Side-chain changes in an antibody Fv against the bacterial protein JYG23_05315

A phenylalanine on a helix was the most distinctive residue of this site on JYG23_05315, a putative regulatory protein from bacteria. Together with aliphatic side chains from nearby strands, it formed a nonpolar patch bordered by polar and charged residues.

Target sequence: MSNNIINIGFGNVALSNRILAVVSPDSAPIKRFIQDAKENGKLVDATYGRKTRAVIITDCDYIILSAVQPETMAQRFEVTNK

Starting Fv: VH: QVQLQQSGPRLVRPSQTLSLTCAISGDSITRTLYGWNWIRQSPSRGLEWLGYTRYSTRWKNDYAVSVKSRITVNPDTSRNQFTLQLNSVTPEDTALYYCARSLIATASFYWGQGTLVTVSS VL: QSALTQPASVSGSPGQSITISCTGTSSAVAYYNFVSWYQQHPDKAPKVLLYYVSNRASGVSSRFSGSKSGNTASLTISGLQAEDQADYHCSSYADDTTVVFGGGTKLTVL

A model of the two together, with the target as the first chain:
């Protein structure tokens, strides 16, 4: 009952109930967190070469980079989870 | 459902080392999403973040400037727990000590129950 | 490094709305969204209410909401109830991974 799908850009989708947070990539803590995920092999780059606008935090230690803005993603999250 | 169970002595004499343990159930200490923190609370200073350990490709620590020279936070992967060691304590270190899991990406905490530690002769 | 400033106390009557402020630096509040809010009843551990400025934690009533404007984040409690009487704390990253807390606000329900 909780398996809503959220469009994360460029035809990609994610299950909304597996997402813990959607955050901006713009701070030092998050930039370091992204680099750590890349080094651990737990980074999924779904930007297709566009500027990263959002970082999707999953419940399985993977993070997903998206070119969809965090505010847009949050709105999609609210609609699909409710 | 993560749970944090604190243990350790409640009375410590001045100049000794304060040692506390936080056991984790329902989650692994090696989850790269999370940091494993110690936070204390006193009437005079309120809530005070002391430091954390986190795992990525290696264990990383960071500590508050106010305690950096005296503090160590150690993970124990085999027991799924982490410890606080605070050296050379004084009565000013009397406080309610919490362990807490942080979601690093949002800086939000899930807290243990707390352990009141009194530093006195 | 930078402290977060909260009022020491706030009061309200049942059914009313109240707002608790948390003021800090541009990096702690304005530029990024790392503000969290915790409720703490007497002799209890803090419990997360809101994170990332406005996201409600699981099981938290929609009476609790968060926002920010400039260097000030705000927690609003609508439909005030007796059980809302507690201490409220804000937190954020001060810079990289260093965390700071506000001084706390005691909410009294009249």
């Amino acid at each position: 009952m909780s398996n809503n799908i959220i469009n994360i850009g460029f035809g990609n989708v994610a299950l909304s109930n597996r997402i813990l947070a959607v955050v901006s990539p713009d701070s030092a803590p998050i930039k370091r967190f992204i680099q750590d995920a890349k080094e651990n092999g737990k980074l999924v780059d779904a930007t297709y070469g566009r500027k990263t606008r959002a970082v999707i935090i999953t419940d399985c230690d993977y993070i997903i980079l998206s070119a969809v803005q965090p505010e847009t993603m949050a709105q999609r999250f609210e609609v699909t989870n409710k | 459902q993560v749970q944090l169970q604190q243990s350790g002595p409640r009375l410590v004499r001045p100049s000794q080392t304060l040692s506390l343990t936080c056991a984790i159930s329902g989650d692994s200490i090696t989850r790269t999403l999370y940091g494993w923190n110690w936070i204390r609370q006193s009437p005079s200073r309120g809530l005070e973040w002391l430091g954390y350990t986190r795992y990525s490709t290696r264990w990383k620590n960071d500590y508050a400037v106010s305690v950096k020279s005296r503090i160590t936070v150690n993970p124990d992967t085999s027991r799924n727990q982490f410890t606080l060691q605070l050296n050379s304590v004084t009565p000013e270190d009397t406080a309610l000590y919490y362990c807490a899991r942080s979601l690093i990406a949002t800086a939000s905490f899930y807290w243990g129950q707390g352990t009141l530690v009194t530093v006195s002769s | 490094q930078s402290a977060l400033t909260q009022p020491a106390s706030v009061s309200g009557s049942p059914g009313q709305s109240i707002t608790i402020s948390c003021t800090g630096t541009s990096s702690a509040v304005a530029y990024y969204n790392f503000v969290s809010w915790y409720q703490q009843h007497p002799d209890k551990a803090p419990k997360v209410l809101l994170y990332y400025v406005s996201n409600r934690a699981s099981g938290v009533s929609s009476r609790f909401s968060g926002s920010k404007s400039g260097n000030t984040a705000s927690l609003t409690i609508s439909g005030l109830q007796a059980e809302d009487q507690a201490d409220y704390h804000c937190s954020s990253y001060a810079d990289d991974t260093t965390v700071v807390f506000g001084g706390g606000t005691k909410l009294t329900v009249l």

All structures and binding effects described here were predicted by computer, and none was measured. Binder residues carry the label VH or VL and are numbered sequentially along each chain, not by an antibody scheme. Each candidate was compared with the current lead, which at first was the starting Fv.

1. VL D96→F put an aromatic ring in CDR-L3, in place of an aspartate that formed a salt bridge with target R32. The change was predicted to be severely damaging. The candidate could not be placed reliably on the target, so its contacts were unknown. Lost charge pairing, added bulk at a polar edge, or both may have been responsible, and the aspartate stayed.

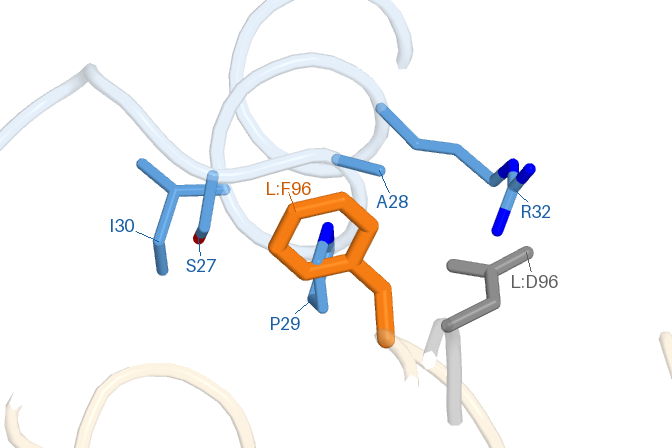
VL D96→F laid onto the earlier design's pose near target S27, P29 and R32, with the old side chain in gray, the new one in orange and target residues in blue. Throughout, dashed lines are the polar contacts of just the one model drawn; the text follows the consensus of the predictions, so the two can differ.

2. VH T57→S removed a methyl group from a CDR-H2 threonine that rested against target E39. The candidate ranked about level with the current lead and was not kept. Serine hydrogen-bonded to target N40 through both backbone and side chain, and neighboring VH S56 also bonded to N40. These bonds may have added little because exposed polar groups already find good partners in water.

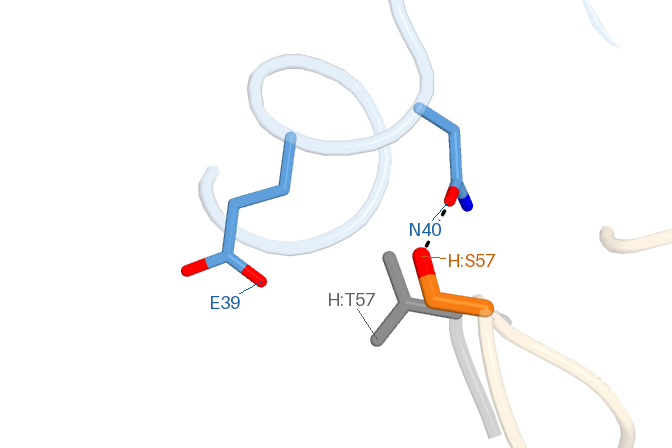
VH T57→S beside target E39 and N40.

3. In CDR-H3, VH L103→F enlarged a leucine that lay against target L20, a strand residue. This candidate came out far behind in the prediction and was dropped. No dependable model of the complex emerged. Both side chains were hydrophobic, which suggested a problem of shape: a broad, rigid ring may not have fitted where the branched leucine did.

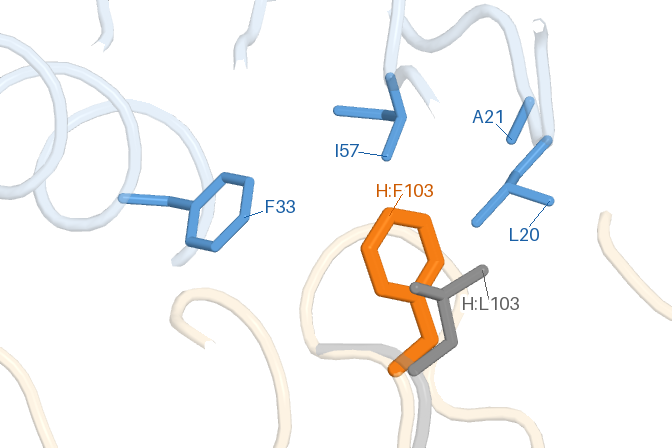
VH L103→F laid onto the earlier design's pose, with target L20, A21, F33 and I57.

4. VL Y51→L replaced a framework tyrosine that only grazed target L20. The change was predicted to be tolerated, without improving on the current lead. Leucine made no lasting contact with the target, while VH T57 came to rest against target N40. The tyrosine's faint contact probably contributed little in this design. The starting Fv remained the current lead.

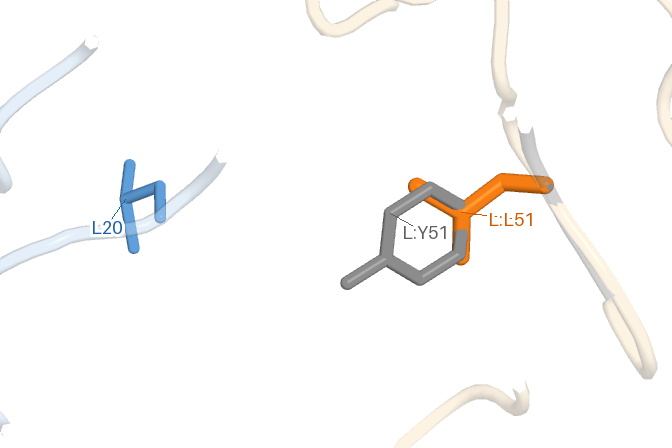
VL Y51→L near target L20.

5. VH A105→L lengthened a CDR-H3 alanine that nestled among target V23, F33 and I57. The candidate ranked far worse, and alanine was retained. The bound arrangement was too uncertain to read, but crowding was a likely cause. Where a methyl group already reaches the surrounding side chains, even a nonpolar hollow may have no room for a leucine.

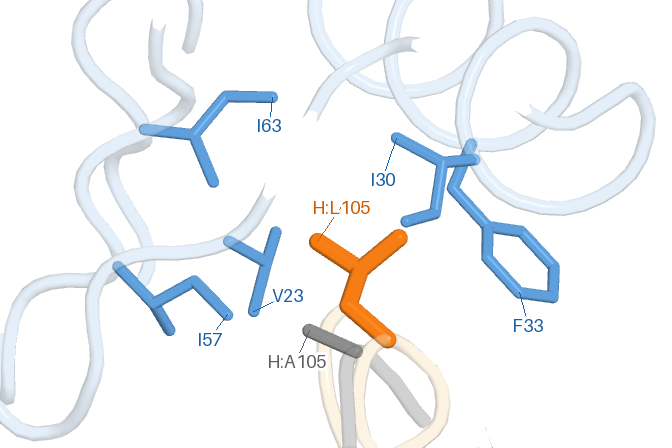
VH A105→L among target V23, I30, F33, I57 and I63.

6. VH T32→I altered a CDR-H1 threonine whose backbone hydrogen-bonded to target D61. The change was predicted to be advantageous, and this candidate became the current lead. Isoleucine preserved the backbone bond and added packing against target A37, N40, K42 and D61, although VH I104 lost touch with target F33. The gain plausibly came from the larger nonpolar side chain, since even polar and charged neighbors offer carbon atoms to pack against.

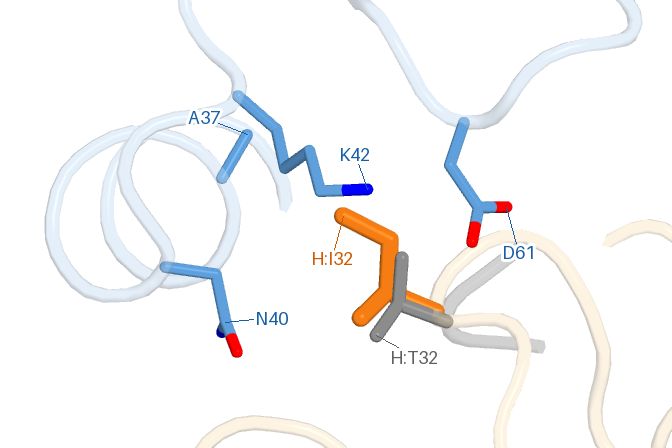
VH T32→I with target A37, N40, K42 and D61.

7. VH L103→F was next made in the design carrying VH I32, where the leucine still contacted target L20. It ranked far worse here too and was discarded. Once more the prediction gave no trustworthy placement. The same result in both backgrounds supported the idea that the space beside target L20 suited leucine better than an aromatic ring.

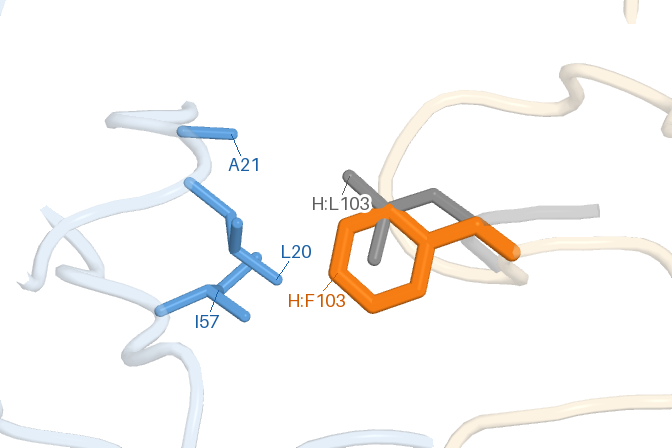
VH L103→F beside target L20, A21 and I57.

8. VH I32→D introduced a negative charge where isoleucine touched target A37, N40, K42 and D61 and made its backbone bond to D61. The prediction put this candidate far behind, so isoleucine stayed. With no reliable complex to inspect, the cause could only be inferred. Target K42 might have offered a partner for the carboxylate, but repulsion from target D61 and the cost of partly burying a charge probably mattered more.

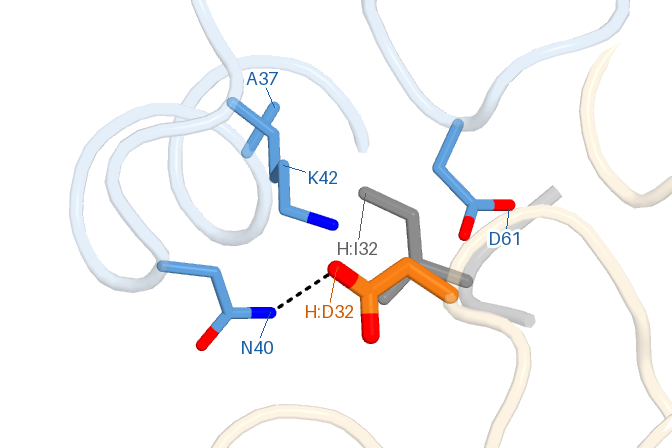
VH I32→D with target A37, N40, K42 and D61.

9. VH L33→I moved the branch point of a CDR-H1 side chain that lay against target loop residues D59 and D61. The candidate came out ahead in the prediction and took over as the current lead. Isoleucine reached target F33 and I57, and its backbone hydrogen-bonded to target D61, while VH A105 gave up contact with target F33. The new shape seemed to give a nonpolar side chain nonpolar partners in place of acidic ones.

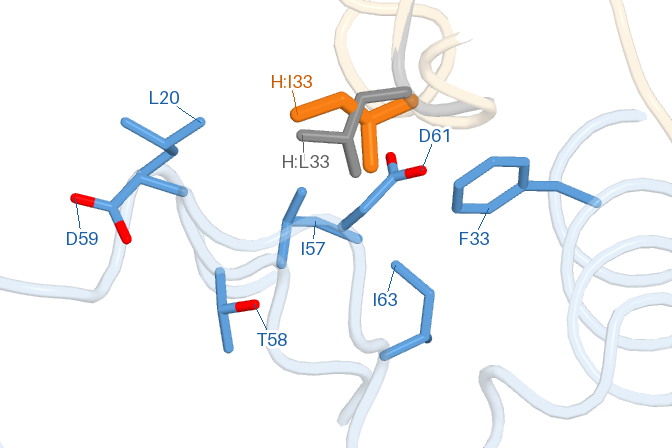
VH L33→I with nearby target residues, including F33, I57, D59 and D61.

10. VL Y32→M exchanged a CDR-L1 tyrosine, which leaned on target S27, for a flexible methionine. This candidate ranked better and became the current lead, carrying both VH isoleucines forward. Methionine itself had no stable target contact. Elsewhere, VH T57 gained packing and a backbone hydrogen bond with target N40, VH A105 returned to target F33, and VL D96 lost its salt bridge to target R32. Removing the ring may have let the Fv settle differently, though local contacts did not explain the gain. The result also suggested that the loss of that salt bridge alone did not account for candidate 1.

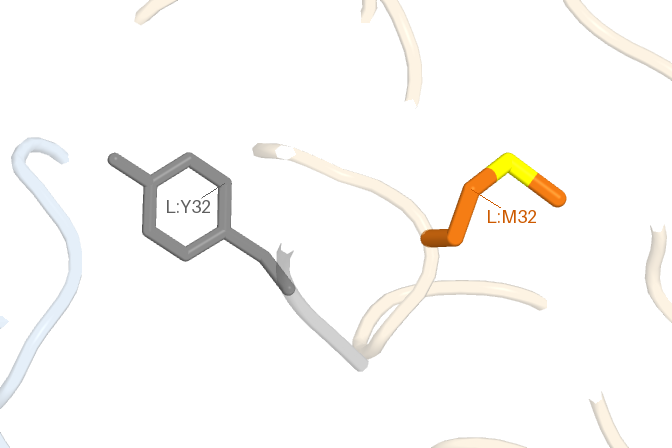
VL Y32→M with the old binder laid onto the new pose and no target residue close enough to be drawn.

11. VH I32→T restored the starting residue, replacing the isoleucine that packed against target A37, N40, K42 and D61. The reversal was predicted to be roughly neutral, and the current lead kept isoleucine. Threonine retained only the backbone bond to target D61. VH I33 lost its contact with target I57 and its backbone bond to D61, and VH T57 lost its backbone bond to target N40. However, VH R31 gained a salt bridge to target D61, which may have compensated. The advantage of isoleucine in candidate 6 therefore appeared to depend on the rest of the design.

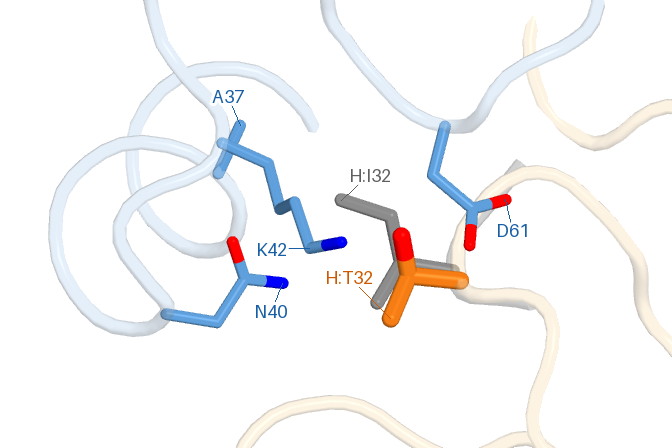
VH I32→T beside target A37, N40, K42 and D61.

12. VH I104→L swapped isomers at a CDR-H3 position that, in the current lead, again touched target F33. The candidate ranked about the same and was not adopted. Leucine met the same ring, so this contact seemed to accept either branching pattern in an aliphatic side chain of that size.

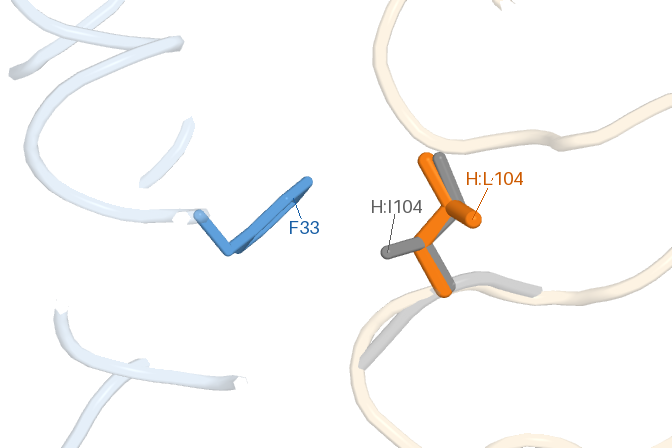
VH I104→L next to target F33.

13. VL D95→E extended an acidic CDR-L3 side chain that just brushed target P29. It came out neither ahead nor behind in the prediction, leaving the current lead in place. Glutamate found no consistent partner on the target. A close approach between the positive charges of VH R54 and target R32 disappeared, with no evident benefit. The position was probably too peripheral for so mild a change to matter.

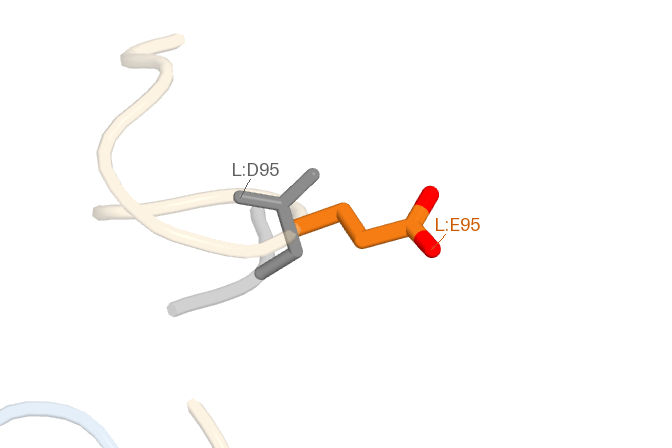
VL D95→E, with no target residue near enough to be shown.

14. VH I33→Q placed a polar amide where isoleucine contacted target F33, I57 and D61 and made a backbone bond to D61. The change was predicted to be damaging and was not carried forward. Glutamine still touched target D61 and hydrogen-bonded to the backbone of target T58, while VH R31 gained a salt bridge to D61. These polar gains apparently did not repay the lost backbone bond and the lost packing on target F33 and I57, features that leucine had also lacked.

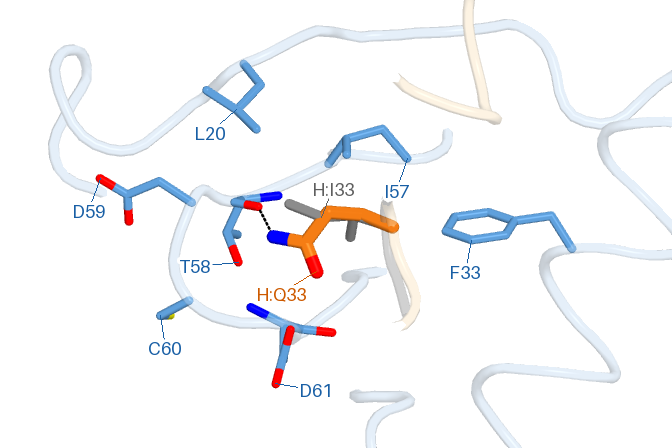
VH I33→Q with nearby target residues, including F33, I57, T58 and D61.

15. VH R54→F removed a CDR-H2 arginine that formed a salt bridge with target D36 but also sat near the like charge of target R32. The candidate ranked far worse, and arginine stayed. No credible bound arrangement was obtained. Any relief from repulsion was presumably outweighed by losing the pairing with target D36, or by fitting a nonpolar ring among charged groups.

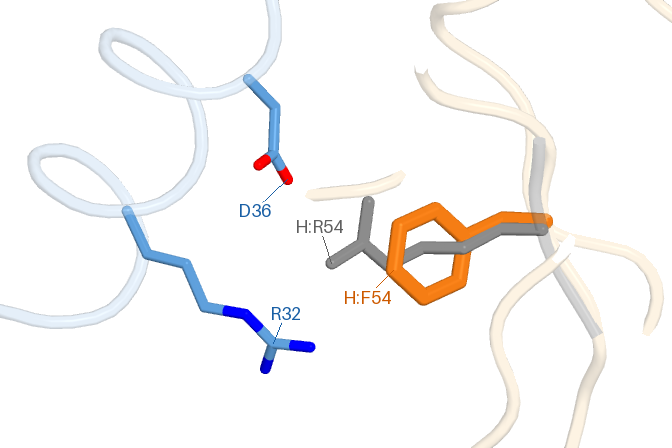
VH R54→F laid onto the earlier design's pose beside target R32 and D36.

16. VL Y93→N shortened a CDR-L3 tyrosine that rested on target P29. This candidate came out behind in the prediction and was set aside. Asparagine scarcely reached the proline. VH A105 also lost contact with target F33 and I57, and VL Y52 lost its bond to the backbone of target S24, although VH I32 now touched target F33 and VH I104 reached target I30 and I57. Aromatic rings pack well against proline, and this one may have helped hold the wider interface in position.

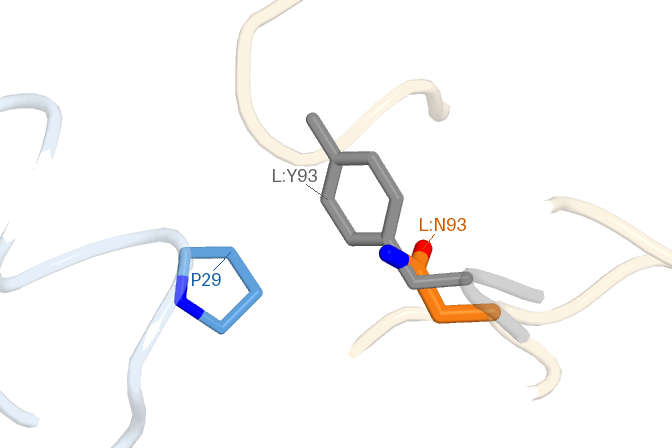
VL Y93→N beside target P29.

17. VH T57→S was revisited now that the threonine lay against target E39 and N40 and made a backbone bond to N40. The change was predicted to be tolerated but brought no gain, so threonine remained. Serine kept the backbone bond and added a side-chain hydrogen bond to target N40. As in candidate 2, trading a little packing for polar contact seemed an even exchange.

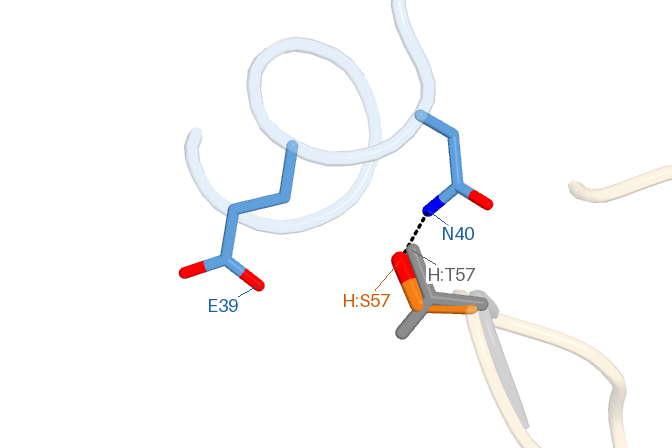
VH T57→S with target E39 and N40.

The best design overall was candidate 10, which combined VH T32→I, VH L33→I and VL Y32→M. It ranked far better than the starting Fv, and its interface was predicted with confidence.

Final Fv: VH: QVQLQQSGPRLVRPSQTLSLTCAISGDSITRIIYGWNWIRQSPSRGLEWLGYTRYSTRWKNDYAVSVKSRITVNPDTSRNQFTLQLNSVTPEDTALYYCARSLIATASFYWGQGTLVTVSS VL: QSALTQPASVSGSPGQSITISCTGTSSAVAYMNFVSWYQQHPDKAPKVLLYYVSNRASGVSSRFSGSKSGNTASLTISGLQAEDQADYHCSSYADDTTVVFGGGTKLTVL

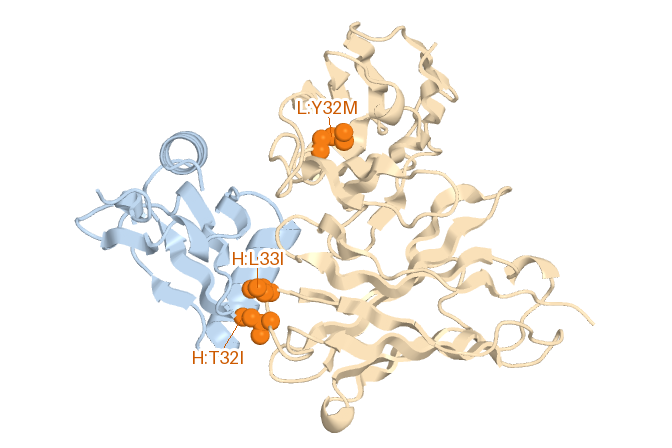
The whole final complex, with the target in pale blue, the binder in pale orange and the side chains that differ from the start as orange spheres.

The predictions favored a binder that covered the target's nonpolar patch with aliphatic side chains of closely matched size. VH I33 reached target F33 and I57, VH L103 met target L20, and the small VH A105 fitted among target V23, F33 and I57. Either isoleucine or leucine served at VH 104. At VH 32, an uncharged residue with a backbone bond to target D61 was favored, with isoleucine ahead of threonine in one background and level in another.

Around that patch, the predictions favored a positive charge at VH R54, which joined VH K60 in pairing with target D36, and an aromatic ring at VL Y93 against target P29. Either small hydroxyl side chain suited VH 57 near target N40, and methionine was preferred to tyrosine at VL 32. The changes to avoid, by these predictions, were extra bulk at VH 103 or VH 105, an acid at VH 32, a polar amide at VH 33 or VL 93, and phenylalanine in place of the charged VH R54 or VL D96.